The binder, an antibody Fv, covered a mixed surface on a bacterial VOC domain-containing protein. Its heavy chain lay against a largely nonpolar helix face and the loop that follows it, while its light chain reached across to a patch of charged residues around a proline.

Target sequence: MPSFSHLELNVTDLDRSIDFYLSALSPLGFVLADSERGQYARLTNGRDAVLILCPVAEAYRDRPYHRKAVGLSHLAFGVESHERVDEMIAHLAQLGIPLLGEGKISSDYRRGYCTIAFEDPDRIMIEIVHHDPHYFAVLL

Starting design: VH: QVQLQQSGAELVKPGASVKLSCKASGYNFEYNQVYWVKQRPGQGLEWIGEIIPLKSVTNFNEKFKSKATLTVDKSSSTAYMQLSSLTSEDSAVYYCTRLNENSYWGQGTLVTVSA VL: DIQMTQSPASLSVSVGETVTITCRASENLLGHLAWYQQKQGKSPQLLVYATSDLADGVPSRFSGSGSGTQYSLKINSLQSEDFGSYYCQHHFEKTVTFGGGTKLEIK

Computed backbone of the complex, before any changes:
């Protein structure tokens, strides 16, 4: 069956971003799968997600990224419960990483939706979200 | 309308302790960090530390780690900072604040340490 | 720890002039830099975050720029209400650092 395979991000400082994602996403089970110094790093939760980090090409280093411009708005990782979202809040706080906006946002209690967001070193927005498995079926 | 209402000015003697309060309203207190900042008269801003009320996780400027203790009372949406073993160097205005794009600052609490 | 140096430390200028304040850091801040204004006897207020994004309600005569280790706040056509102190601030993770400040006085 076809599926979403991986996401690749171009980052300003490869080593900085590797350290960031491994520490920030460790409660989600992300570990370094392989890497080539100065070329890329492949992170995985060993189950259903692959995140690849690559250094931005030198010719494009001075081009601005902004999450409200055309391109990537944000990246979201799903978790299985509201409690797991709270666990991530505490983990990010221990790392001194602030949440964006109003912190934890919860939608209609009946749908079980809740989310937080924070920034990576390049200000790419990362969302940790929990929702009922049928949430997206309603949106179709 | 976010508000951070700080407790009133304190006049204290060297060697004493003082506990400052910061009552929050207009936003979800439990899930947002409260930062504390020191400003001596005529001088700049200096970060003391932060606390997120959810599970009371703290981070400190190493300079203040033995000087300040941060706590919260979630039921009253109030953050506290206790300053211990006060000296004249602790005479300052102390702010509680939300930093980042949703920045909002309390009005400040003046602490004066005087013999 | 990150060291941040603001310049100038103080500046005497007239209404209508254009001012640039700079902030230099000991390491790459990756754009995680904010500017605050503090008027005499008042609490600081956010002007700019993320290098160049204006906070809500901030007049367009304020602008931020920079990258890497060097950042600037520019104030075009100063108004009488713009006098006070200005601080740069870095925070991404772990620690929060403020610059030493720039006092902007009327000439």

Every effect on binding described here, like every structure, was predicted by computation and was not measured. Residues are numbered sequentially along each chain, without an antibody numbering scheme. Each trial was made on the best design so far, called the parent, and compared with it.

## Trial 1: heavy E101N and N102D

Together, heavy E101N and N102D in CDR-H3 were predicted to impair binding severely. Heavy E101 had formed a salt bridge with target R67, and the neutral asparagine found no lasting partner. Heavy N102 had rested against target G101 and hydrogen-bonded to its backbone, whereas aspartate put a negative charge near target E102. Lost attraction and new repulsion were both plausible costs, but their shares could not be separated. Neither swap was kept.

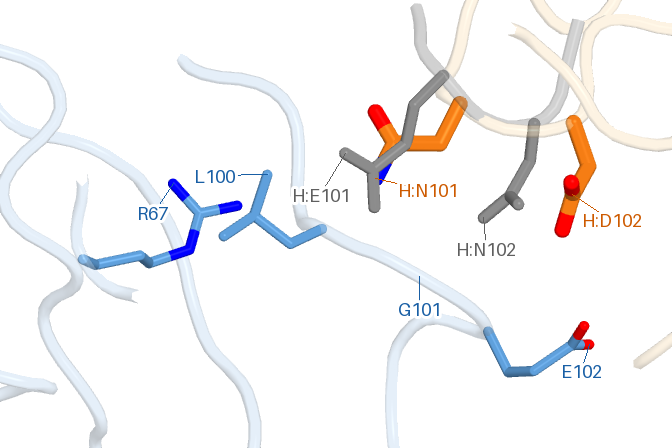
Heavy E101N and N102D beside target R67, L100, G101 and E102, with old side chains in gray, new ones in orange and target residues in blue. Throughout, dashed lines are the polar contacts of just the one model drawn; the discussion ignores those that don't recur across predictions.

## Trial 2: light H32A

Light H32A, in CDR-L1, was expected to reduce affinity sharply and was dropped. The histidine had hydrogen-bonded to the backbone of target P121 and leaned on target R123. The alanine variant could not be placed reliably on the target. A methyl group offers neither the hydrogen bond nor the ring's surface, which probably accounted for the loss.

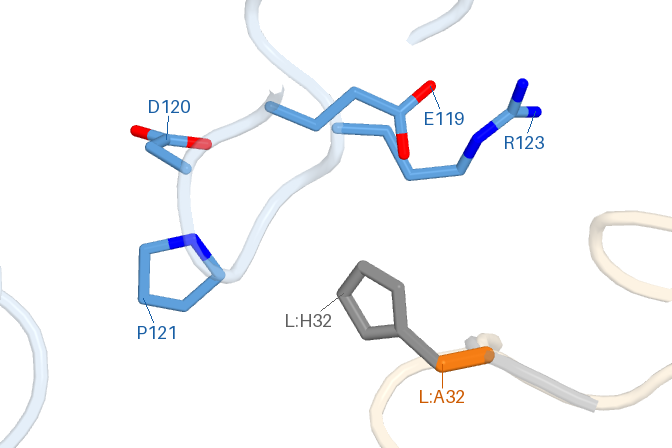
Light H32A with target E119, D120, P121 and R123.

## Trial 3: heavy K55L

The predicted effect of heavy K55L, in CDR-H2, was negative. Lysine had only grazed target A90, while leucine packed against it. Added nonpolar contact would ordinarily look favorable, so the contacts did not explain this result. The parent kept its lysine.

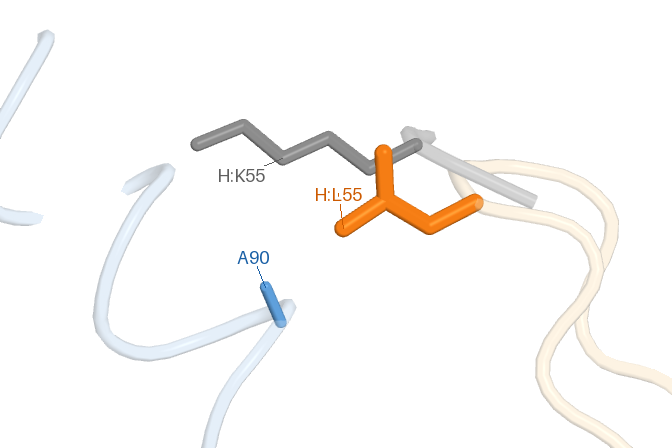
Heavy K55L next to target A90.

## Trial 4: light H32Y

Light H32Y was predicted to destabilize the complex greatly, and histidine stayed. No dependable arrangement emerged to show what became of the contacts with target P121 and R123. Tyrosine has both a ring and a hydrogen-bond donor, but its donor sits much farther out. Taken with alanine, this suggested that the site depended on histidine's particular size and geometry.

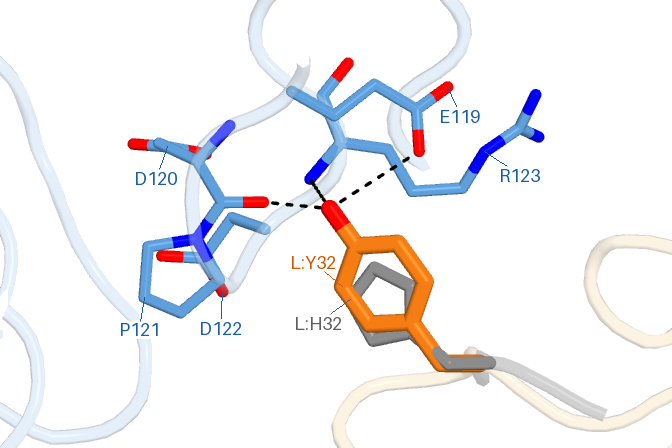
Light H32Y beside the target stretch from E119 to R123.

## Trial 5: heavy V57T and light K94Q

Pairing heavy V57T in CDR-H2 with light K94Q in CDR-L3 was expected to hurt badly, so both were discarded. The valine had sat against A90, A93 and Q94 on the target helix, and the lysine had made main-chain hydrogen bonds with the backbone of target L95 and G96. The variant's binding geometry was uncertain. Threonine may have brought an unwelcome hydroxyl to the alanine patch, and glutamine removed a charge, but neither swap was tested alone.

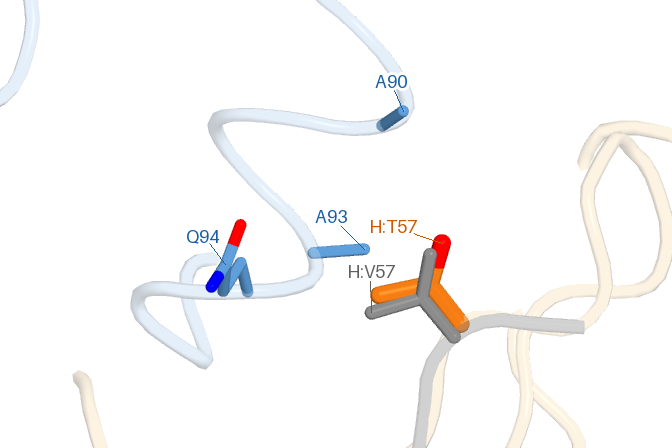
Heavy V57T against target A90, A93 and Q94.

## Trial 6: light A50V and F92L

Light A50V in CDR-L2 and light F92L in CDR-L3 had a strongly negative predicted effect, leaving the parent unchanged. The alanine had touched target R123, and the phenylalanine had spread across target R16, F20, D120 and P121. No trustworthy model of the new contacts was obtained. Crowding by the branched valine, loss of the broad aromatic face, or both could have been responsible.

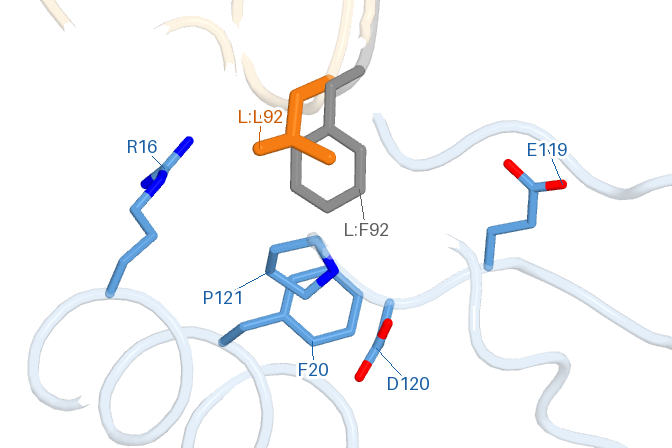
Light F92L among target R16, F20, E119, D120 and P121.

## Trial 7: light A50M

Light A50M was predicted to impair binding and was set aside. Methionine packed against target R123, as alanine had, but light H32 lost its own contact with that arginine. A larger side chain here apparently disturbed its neighbor's fit, a reading also compatible with the valine variant.

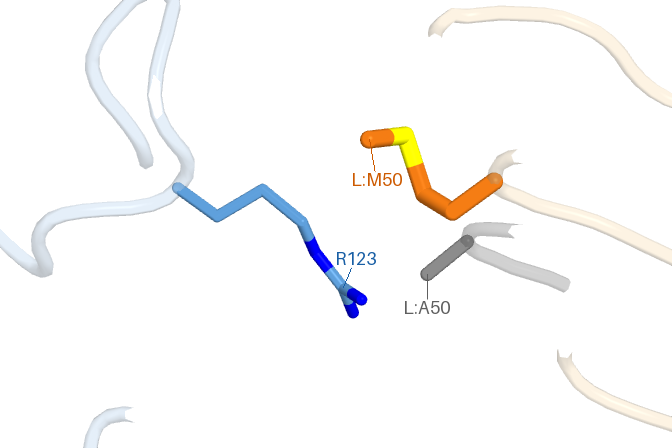
Light A50M alongside target R123.

## Trial 8: light H32E

With light H32E, the predicted effect was again heavily negative, and the swap was not retained. The variant's position on the target was unresolved. Glutamate has no ring to lay against target R123 and normally cannot donate a hydrogen bond to the target P121 backbone, and nearby target E119 and D120 might also have repelled it. Small, aromatic and acidic replacements had all fared poorly, pointing to a specific fit for histidine.

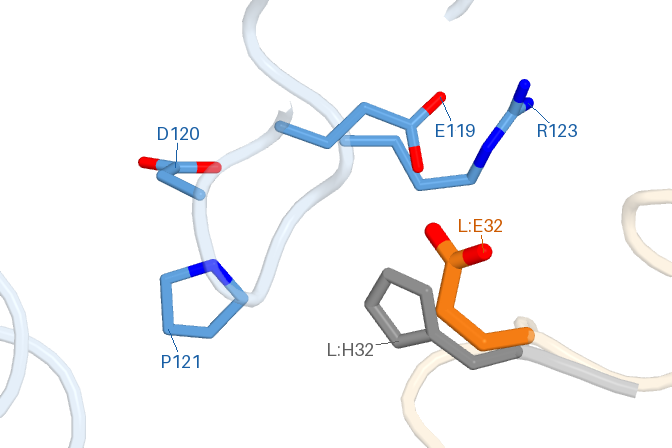
Light H32E, superimposed on the parent's pose, with target E119, D120, P121 and R123.

## Trial 9: light T95R

Light T95R, in CDR-L3, was expected to enhance affinity, and this variant became the parent. Threonine had made no persistent contact, while arginine brought its positive charge near that of target R16. Light H32 also lost its packing against target R123, and light K94 lost its backbone hydrogen bond with target L95. These changes all looked unfavorable, leaving the predicted gain unexplained.

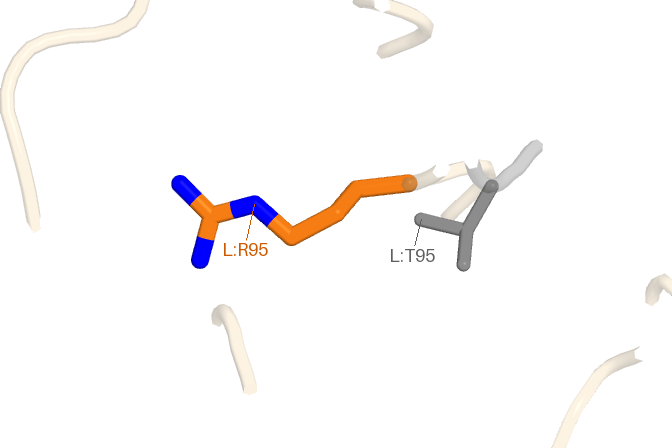
Light T95R, with no target residue near enough to be drawn.

## Trial 10: heavy N59D

On the new parent, heavy N59D in CDR-H2 was predicted to destabilize the complex severely and was rejected. Asparagine had hydrogen-bonded to the backbone of target A93, near the end of the helix. The aspartate variant gave no reliable bound structure. Although similar in shape, aspartate lacks the amide donor, and a negative charge probably sat poorly against the carbonyl oxygens exposed at a helix end.

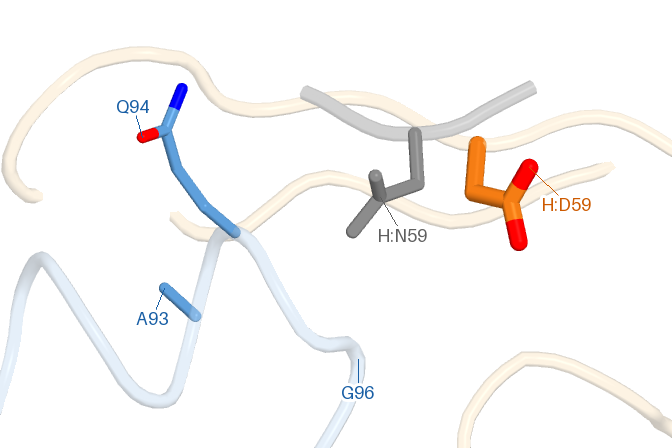
Heavy N59D near target A93, Q94 and G96.

## Trial 11: light L30G

Light L30G, in CDR-L1, was predicted to improve binding and was carried forward with light T95R. Leucine had packed against target T12, R16 and P121, whereas glycine only brushed target P121, D122 and R123.

Its neighbors changed too. Light N28 gained a hydrogen bond to target T12, and light H32 now hydrogen-bonded to and packed against target E119. Heavy E101 was no longer close to the like charge of target E119, although light D53 lost its salt bridge with target R123. Removing bulk, or freeing the backbone, may have let the loop settle into a better polar fit.

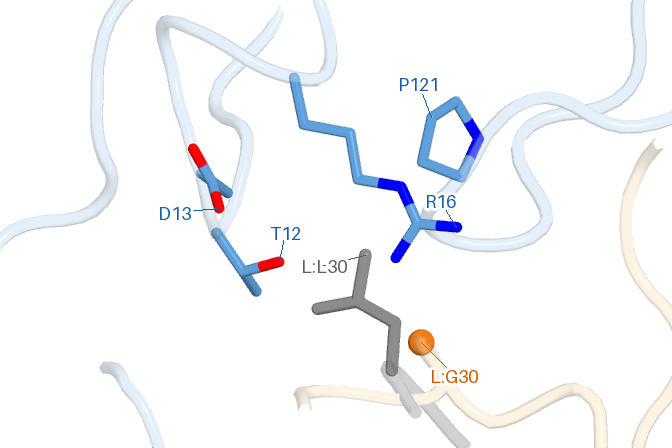
Light L30G with target T12, D13, R16 and P121.

## Trial 12: heavy I52L and light D53E

The combination of heavy I52L in CDR-H2 and light D53E in CDR-L2 was expected to help, and both entered the parent. Isoleucine had contacted target A93, and leucine reached target I89 as well. On the light chain, glutamate preserved aspartate's hydrogen bond to target H66 but not its packing there.

Elsewhere, heavy Y31 gained contact with target D86, heavy Q33 came away from target P98, and light E27 lost a salt bridge with target R16. Fuller coverage of the helix was a plausible benefit, though the gain could not be assigned to either swap.

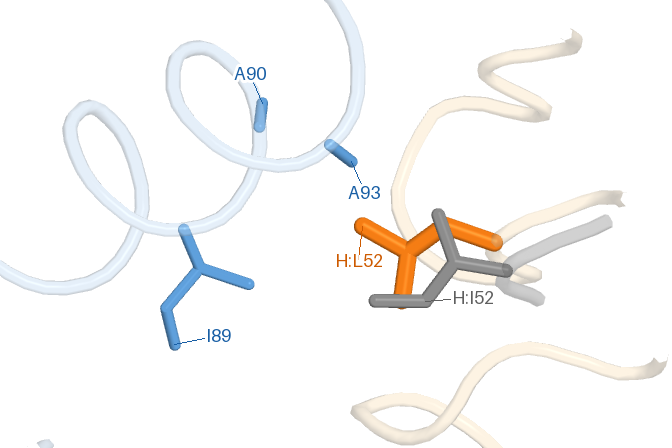
Heavy I52L facing target I89, A90 and A93.

## Trial 13: heavy L52V

Heavy L52V was expected to reduce affinity, so leucine remained. Valine still touched target A93 but fell short of target I89. Heavy Y31 lost its contact with target D86, while heavy Q33 regained target P98. With light E53 held constant, this supported the idea that leucine's reach across the helix mattered, since neither valine nor isoleucine, both branched close to the backbone, had matched it.

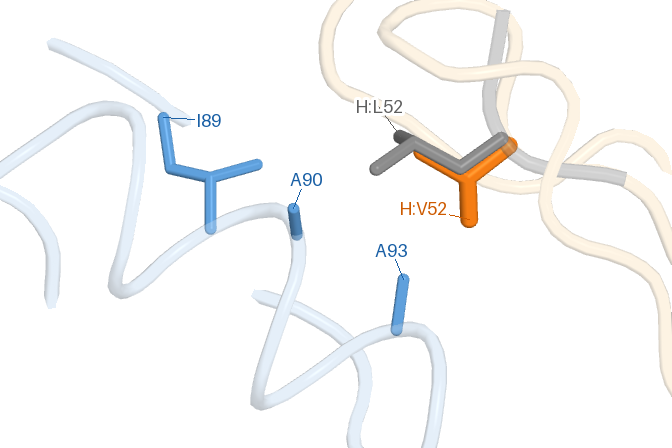
Heavy L52V facing target I89, A90 and A93.

## Trial 14: heavy L52R and light F92D

Heavy L52R with light F92D was predicted to impair binding greatly, and the parent stood. Leucine had covered target I89 and A93, and phenylalanine had lain against target F20, D120 and P121. How the variant would sit remained unclear. Each swap put a charge where a nonpolar side chain had packed, and the aspartate may also have been repelled by target D120, but their effects were not isolated.

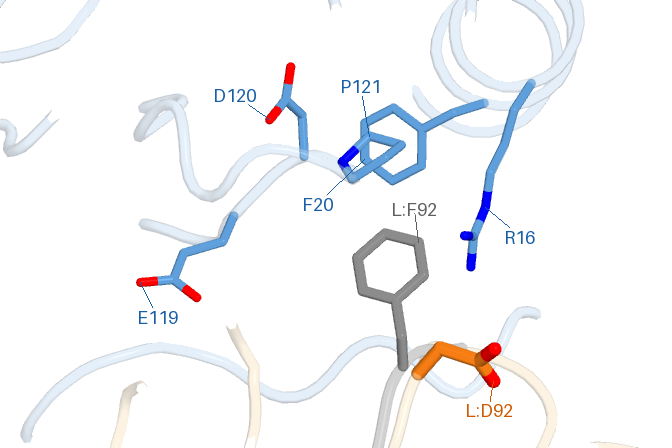
Light F92D, overlaid on the parent's pose, with target R16, F20, E119, D120 and P121.

## What the predictions favored

The best design carried heavy I52L and light L30G, D53E and T95R. It was predicted to bind far better than the starting design, and its interface was modelled with confidence.

Final design: VH: QVQLQQSGAELVKPGASVKLSCKASGYNFEYNQVYWVKQRPGQGLEWIGEILPLKSVTNFNEKFKSKATLTVDKSSSTAYMQLSSLTSEDSAVYYCTRLNENSYWGQGTLVTVSA VL: DIQMTQSPASLSVSVGETVTITCRASENLGGHLAWYQQKQGKSPQLLVYATSELADGVPSRFSGSGSGTQYSLKINSLQSEDFGSYYCQHHFEKRVTFGGGTKLEIK

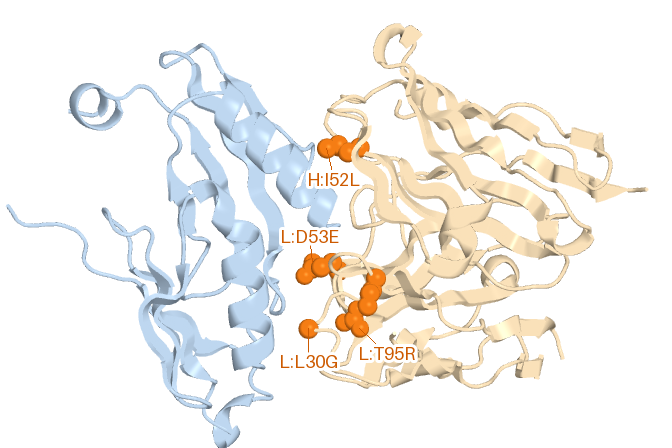
The final complex, with the target in pale blue, the binder in pale orange and side chains that differ from the start as orange spheres.

Over the target helix, the predictions favored nonpolar and aromatic side chains: heavy Y31, L54 and V57, with heavy L52 spanning target I89 and A93. The exposed target backbone suited hydrogen-bonding partners, with heavy N59 at target A93 and heavy E101 and N102 at target G101.

Around target P121, the preference was for histidine at light 32, supported by the aromatic light F92 and by small residues at light 30 and 50. Light E53 bonded to target H66, though its own contribution was untested. Light R95 and heavy K55 were favored for reasons the contacts did not reveal.

The predictions argued against replacing light H32, enlarging light A50, shortening heavy L52 or turning heavy N59 into an acid. Less directly, through paired swaps, they also discouraged an acid beside target E102, and polar or charged groups where the binder relied on nonpolar packing.